Q: What are the target and the starting design?

A: The target is a DUF3109 family protein from Sandaracinus amylolyticus, possibly just one domain, and the binder is a 68-residue minibinder. All structures and binding outcomes here are computed, not measured.

Q: The target sequence is: MKKALPVVNGDAARFECVWPGCGGACCKDSRPPVSEGEAARIAEAIPRVVARLRPAARRVVERGAWVTKRMKHGRPMLAIADAYCVFYAEGCALHVLGASEGDKNKYKPATCITFPLDRDDHDRWYVRQHGVENEQWTELACLDPGASSNRAVDSLREEIAFAERVEAGLETWRRPNGR

The binder starts as: QELTEVERLVKIADRRMRRYEQFSMNPREREIIAELAERLKELAPDDPRVIKILAEYEDFLADLEEDQ

The two are predicted to dock like this:
Amino acid sequence: MKKALPVVNGDAARFECVWPGCGGACCKDSRPPVSEGEAARIAEAIPRVVARLRPAARRVVERGAWVTKRMKHGRPMLAIADAYCVFYAEGCALHVLGASEGDKNKYKPATCITFPLDRDDHDRWYVRQHGVENEQWTELACLDPGASSNRAVDSLREEIAFAERVEAGLETWRRPNGR
Amino acid sequence: QELTEVERLVKIADRRMRRYEQFSMNPREREIIAELAERLKELAPDDPRVIKILAEYEDFLADLEEDQ
């Protein structure tokens, strides 16, 4: 029997995704890092999403500048246009495309797949929330603990399962070399 | 003891900068990063790890200005 992935505050945290009601707020000021494999898969998606992107983001994507040249954390990052990830179109266009093909995660970077899960100061998985790790999520209603009565371990079951695959050494094409 | 504290604070600063760069909608996290940088300058300004992380912090600030 497989041991469940520990999530430090998973029983106490309350969470529920409220998109599209939030307008895709989690894409604001978001530069997800991408592996080479993730970037290649996103490149395949571009012809099918570019027409719905915001004008400034479309220009960035069409000139091939949708991946930054900076090598933060051993990986390039997706670019921003007008304060949102370039693939934002009232939500994540990569998510919408993948969902239309039967796999909402097919084109998304790993960090967007696991959101709001992340690693804390001690490299443990936790749920990002307003007031956790001194974080203030005033623009993301879904990260307010009072916004849902659902336990995060229940509402984030798929995200936790993905993180379990990562911890098991699967999904290596999504990770920087040597990680 | 001092070496252990330096290593811990450098790791925290690095992780928090990565998180903020990825999701830069959390103004309190930016303030915490600045506080860590100041504490590291006071604690061990000549430590190579501190010199390195403070250089990364300056790049982090420059990237934030670019996004303005």

How does it sit?

A: The binder's first helix presents Arg15, Arg16 and Arg19 to an acidic patch including target Asp121 and Asp123. In the following loop, binder Phe23 lies against target Phe115 and Trp137. Its third helix pairs Asp63 and Asp67 with target Arg70 and Arg31. This design is the first baseline.

Q: Trial 1 makes Met25→Val, Asp59→Glu and Glu66→Ser. Loop residue Met25 rests on target Lys28, Asp29 and Leu140, while the other two, in helix 3, graze target Lys72 and Arg70. Is predicted binding tightened or loosened?

A: Loosened, by the look of it, with no reliable placement. Valine may be too short to reach methionine's partners, though no change is tested alone.

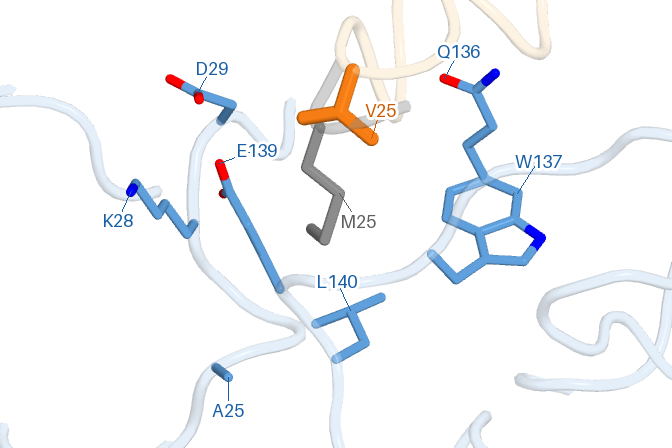
Met25→Val near target Lys28, Asp29 and Leu140, with the old side chain gray, the new one orange and target residues blue. Throughout, dashed lines are the polar contacts of just the one model drawn; the description keeps to bonds found in a majority of the models.

Q: Trial 2 combines Arg16→Tyr, Arg19→His and Met25→Gln. Arg16 pairs with target Asp121 and Glu133, Arg19 with target Glu135, and Met25 has its original contacts. What's the predicted verdict?

A: Unfavorable: weaker binding, and an uncertain pose. Removing two positive charges that face acidic residues is a plausible cause.

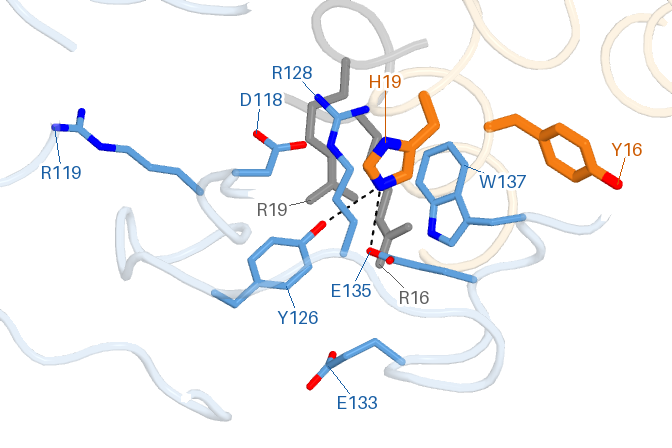
Arg19→His and Arg16→Tyr near target Asp118, Glu133 and Glu135.

Q: Trial 3 tries Phe23→His and Glu29→Lys. Phe23 nestles against target Ser30, Phe115 and Trp137, and Glu29, in helix 2, pairs with target Arg128. Is binding lost in the model?

A: Yes, it declines sharply, and no convincing pose emerges. Polar histidine probably suits the aromatic pocket poorly, and lysine would bring a like charge toward that arginine.

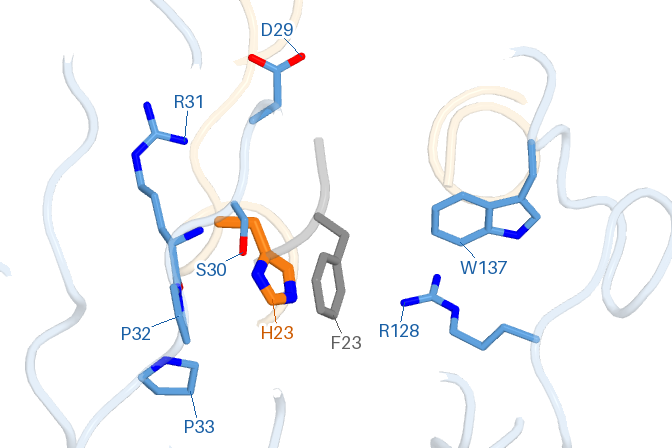
Phe23→His, laid onto the earlier pose, near target Ser30 and Trp137.

Q: Trial 4 makes Ile12→Val and Met25→Gln. Ile12, in helix 1, touches target Asp121, and Met25 lies on target Lys28, Asp29 and Leu140. Does this compromise predicted recognition?

A: No, recognition improves, and this becomes the baseline. Val12 keeps the same contact. Gln25 packs against target Lys28, Trp137 and Leu140 and hydrogen-bonds to the backbone of target Ala25 and Lys28. Its amide offers bonds that methionine cannot, which probably helps, although valine may contribute. Trial 2's setback now points toward the arginine changes.

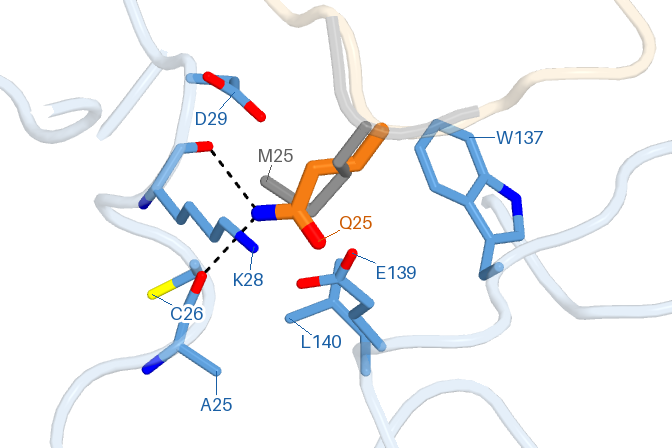
Met25→Gln near target Ala25, Lys28, Trp137 and Leu140.

Q: Trial 5 brings Arg18→Thr and Glu21→Asp in helix 1, and Asn26→Phe in the loop. Arg18 bonds to target His73's backbone, Glu21's backbone to target Arg31, and Asn26 to target Gln136's backbone. Would you expect this to help engagement?

A: No, it should hinder it. Thr18 only brushes the target, while Asp21 keeps a backbone bond. Phe26 lies along target Asn134 to Trp137 but loses the hydrogen bond. The added packing may not repay the lost polar contacts.

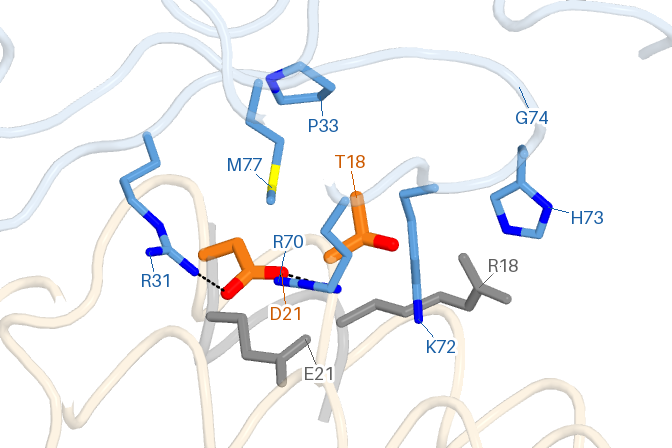
Glu21→Asp and Arg18→Thr near target Arg31, His73 and Met77.

Q: Trial 6 makes Arg8→Glu, Gln22→Thr and Pro27→Lys. Arg8 has no lasting contact. Gln22, ending helix 1, bonds backbone to backbone with target Arg31 and touches target Pro33. Loop residue Pro27 rests on target Gln136. Upgrade or downgrade?

A: A predicted upgrade, and all three carry forward. Glu8 still has no steady partner, and Thr22 keeps the old contacts while adding target Met77. Lys27 forms a backbone bond with target Gln136, plausibly because it has the backbone NH that proline lacks. The credit cannot be divided.

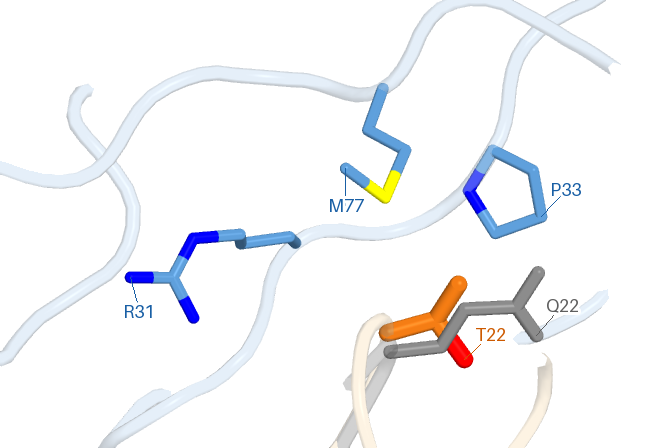
Gln22→Thr near target Arg31, Pro33 and Met77.

Q: Trial 7 tries Glu21→Tyr and Lys27→Tyr. Glu21 now bonds to target His73 and touches target Met77, and Lys27 has its backbone bond. Is modelled binding tightened or loosened?

A: Seemingly neither, so the baseline stays. Tyr21 spreads over target Arg31, Arg70, Met71 and Met77. Tyr27 keeps the backbone bond and adds a hydrogen bond to target Glu139. Both sites appear to tolerate a ring without a net benefit.

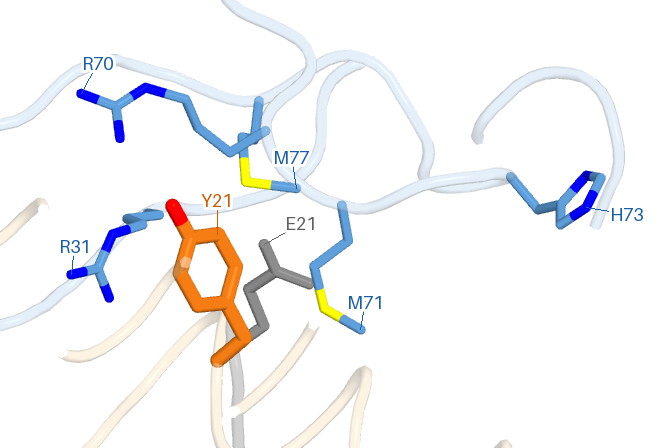
Glu21→Tyr near target Arg31, Arg70 and Met77.

Q: Trial 8 pairs Arg15→Glu with Phe23→Gln. Arg15 forms a salt bridge with target Asp123 and bonds to nearby backbone. Phe23 is surrounded by target residues including Phe115, Trp137 and Leu140. What's the computed verdict?

A: Unfavorable: much weaker binding, with no dependable pose. Glutamate would face an acidic patch, and glutamine gives up the ring's hydrophobic packing. Either could be enough.

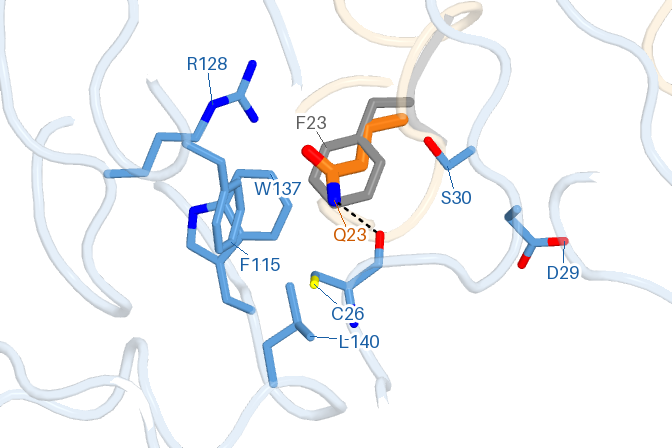
Phe23→Gln near target Phe115, Trp137 and Leu140.

Q: Trial 9 makes Arg16→Gln and Asp59→Glu. Arg16 pairs with target Asp121, while Asp59 hardly reaches target Lys72. Is predicted binding lost?

A: Yes, it falls steeply and the placement is uncertain. The missing salt bridge is the likelier cause, but Asp59→Glu also featured in trial 1's decline and cannot be cleared.

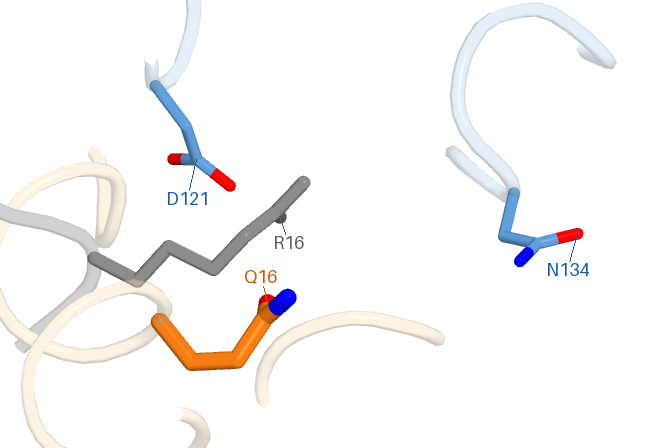
Arg16→Gln near target Asp121 and Asn134.

Q: Trial 10 tests Arg19→Lys and Glu21→His. Arg19 pairs with target Asp118 and bonds to target Arg119's backbone, and Glu21 contacts target His73 and Met77. Does this compromise recognition?

A: Yes, severely in the prediction, which finds no trustworthy pose. Position 21 has tolerated tyrosine, so suspicion leans toward Lys19. It keeps the charge but lacks arginine's broad head for bonding to several partners.

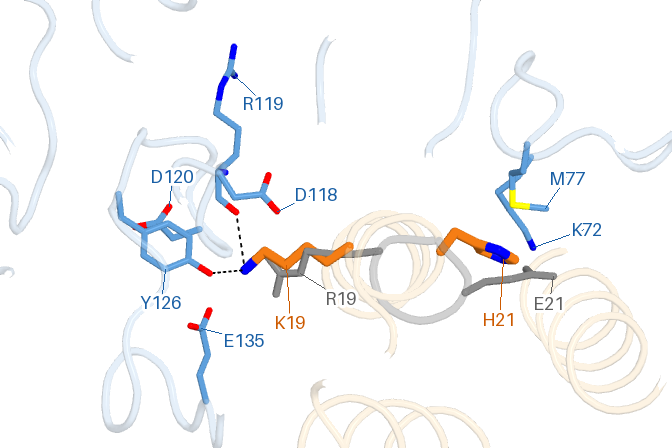
Arg19→Lys and Glu21→His near target Asp118, Arg119 and Met77.

Q: Trial 11 makes Gln25→Arg and Phe60→His. Gln25 bonds to the backbone of target Ala25 and Lys28, and Phe60, in helix 3, has no steady target contact. Would you expect this to help?

A: No, it should hinder engagement greatly, and no pose is well supported. Arginine may fit badly beside the target's lysine, or losing Phe60 may unsettle the binder's own fold.

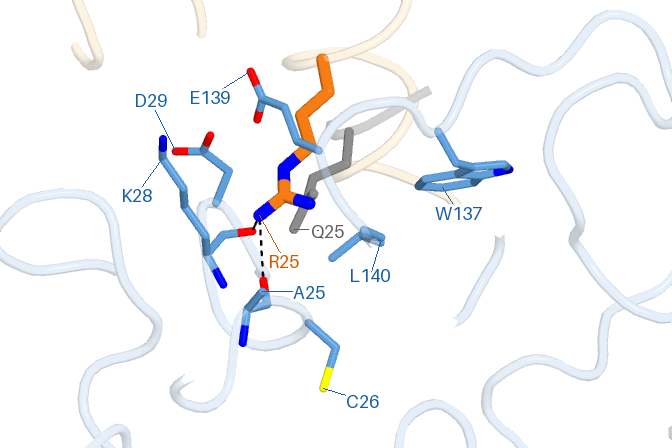
Gln25→Arg near target Ala25, Lys28 and Trp137.

Q: Trial 12 combines Arg16→Gln, Arg18→Lys and Glu21→Asp. The old residues bond to target Asp121, His73's backbone and His73, respectively. Upgrade or downgrade?

A: A large predicted downgrade, without a credible pose. All three variants that replace Arg16 have fared worse, suggesting its salt bridge matters, though other changes always accompany it.

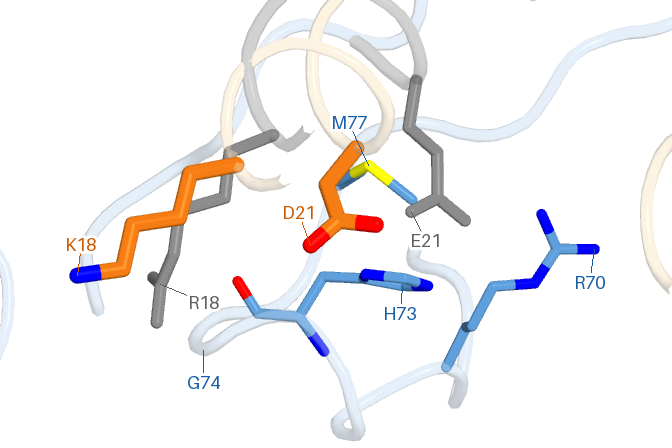
Glu21→Asp and Arg18→Lys, laid onto the earlier pose, near target Arg70, His73 and Met77.

Q: Trial 13 makes Glu21→Tyr, Phe60→His and Asp67→Glu. Glu21 contacts target His73 and Met77, Phe60 has no regular partner, and Asp67 pairs with target Arg31 and Arg70. Is computed binding tightened or loosened?

A: Loosened considerably, it appears. The binder shifts, putting Tyr21 against target Phe115 and Trp137, in Phe23's usual pocket. His60 meets target Lys72 and His73, and Glu67 keeps target Arg31 but approaches the like-charged target Asp29. Since Tyr21 was tolerated earlier, the helix 3 changes are more suspect.

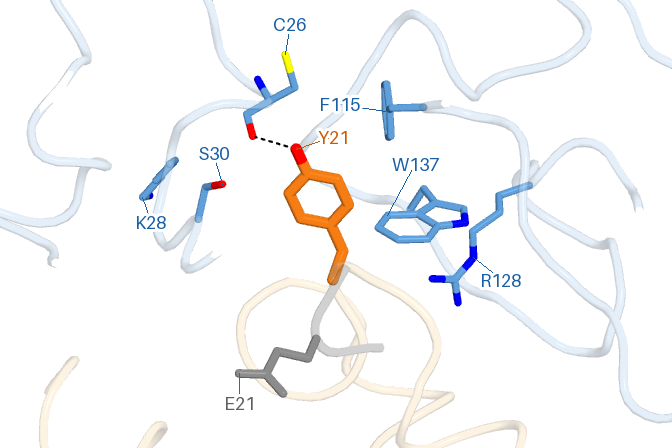
Glu21→Tyr, with the old binder laid onto the new pose, near target Cys26, Phe115 and Trp137.

Q: Trial 14 tries Val12→Thr and Arg18→Asp. Val12 touches target Asp121, and Arg18 bonds to target His73's backbone. What's the predicted verdict?

A: Favorable: stronger binding, and both changes enter the baseline. Thr12 keeps its contact. Asp18 hydrogen-bonds to target His73 and forms salt bridges with target Lys72 and Arg175, and binder Asp14 now pairs with that arginine too. This basic patch probably prefers an acid, which neither threonine nor lysine supplied, though Thr12 may also contribute.

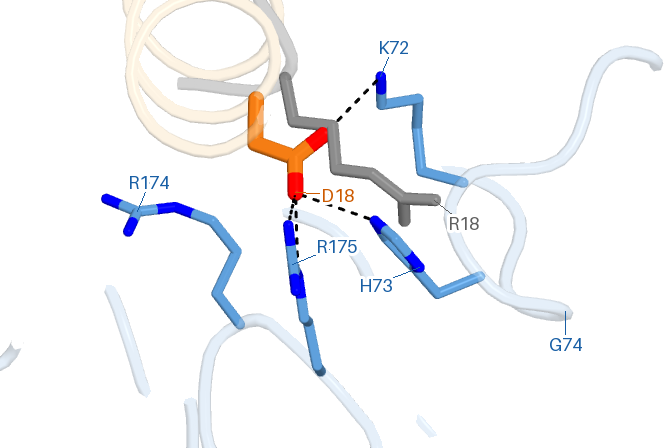
Arg18→Asp near target Lys72, His73 and Arg175.

Q: Trial 15 makes Gln25→Tyr and Asp63→Tyr. Gln25 has its two bonds to target backbone, and Asp63 pairs with target Arg70. Is binding lost in the model?

A: Yes, it drops heavily. Tyr25 still packs against target Lys28, Trp137 and Leu140 but makes neither bond. Tyr63 hydrogen-bonds to target Arg31 yet gives up the salt bridge. Bulk seems a poor substitute for those polar interactions.

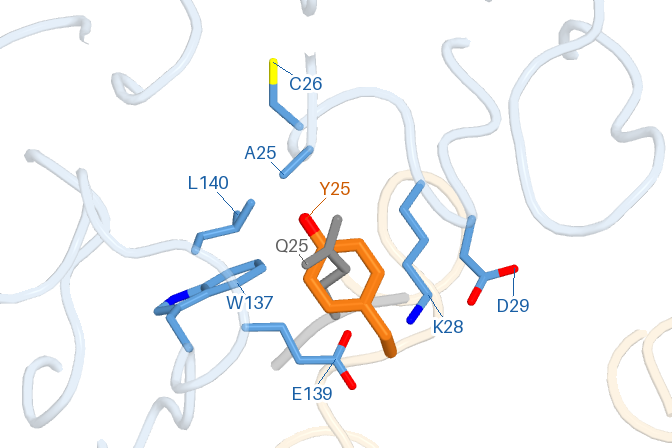
Gln25→Tyr near target Lys28, Trp137 and Leu140.

Q: Trial 16 makes Arg15→Lys, Thr22→Ser and Asn26→Gln. Arg15 engages target Asp123 and Asp121's backbone, Thr22 contacts target Arg31 and Pro33, and Asn26 bonds to target Gln136's backbone. Does this compromise predicted recognition?

A: Yes, badly, leaving no reliable pose. Each change is conservative, so exact reach and shape may matter, but the contacts don't identify a culprit.

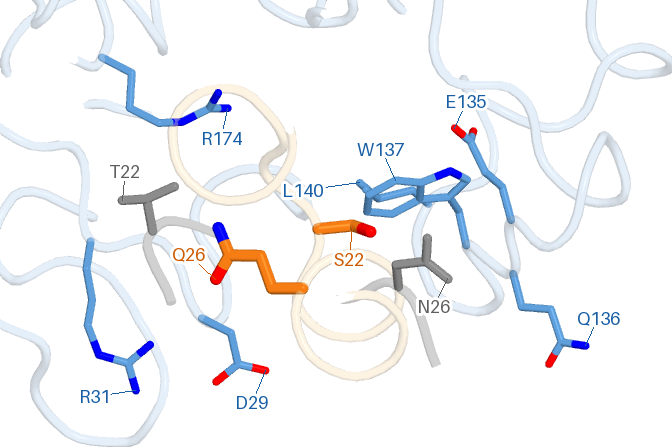
Thr22→Ser and Asn26→Gln, laid onto the earlier pose, near target Arg31, Gln136 and Trp137.

Q: Which design comes out best overall?

A: The one from trial 14, predicted to bind far better than the start, with a confidently modelled interface. It carries Arg8→Glu, Ile12→Thr, Arg18→Asp, Gln22→Thr, Met25→Gln and Pro27→Lys.

Its sequence is: QELTEVEELVKTADRRMDRYETFSQNKREREIIAELAERLKELAPDDPRVIKILAEYEDFLADLEEDQ

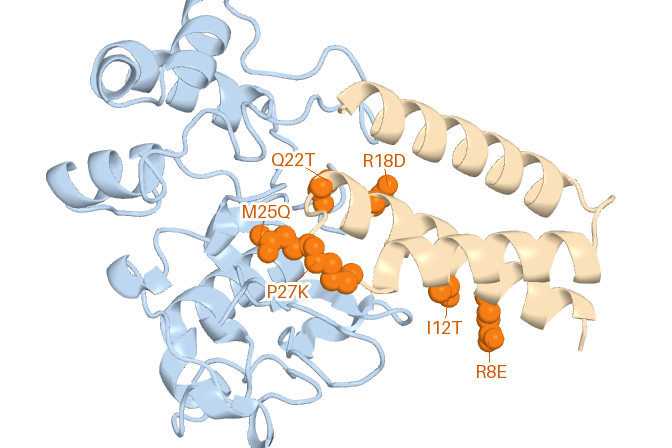
The final complex, with the target pale blue, the binder pale orange and side chains that differ from the start as orange spheres.

Q: What does this target want from a binder?

A: The predictions favor charges matched patch by patch. Binder arginines at 15, 16 and 19 serve target Asp118, Asp121 and Asp123. Acids at binder positions 14 and 18 meet target Arg175, with 18 also reaching Lys72, and aspartates at 63 and 67 meet target Arg70 and Arg31.

In the loop, they favor Phe23 in the pocket lined by target Phe115, Trp137 and Leu140, and the amides of Gln25 and Asn26 bonding to target backbone. Binder Thr22, Ser24 and a non-proline residue at 27 add backbone-to-backbone bonds.

They disfavor polar residues at 23, valine, arginine or tyrosine at 25, replacing Phe60, and altering the three arginines, even to lysine at 15 or 19. Every trial combines changes, so each of these preferences remains an inference.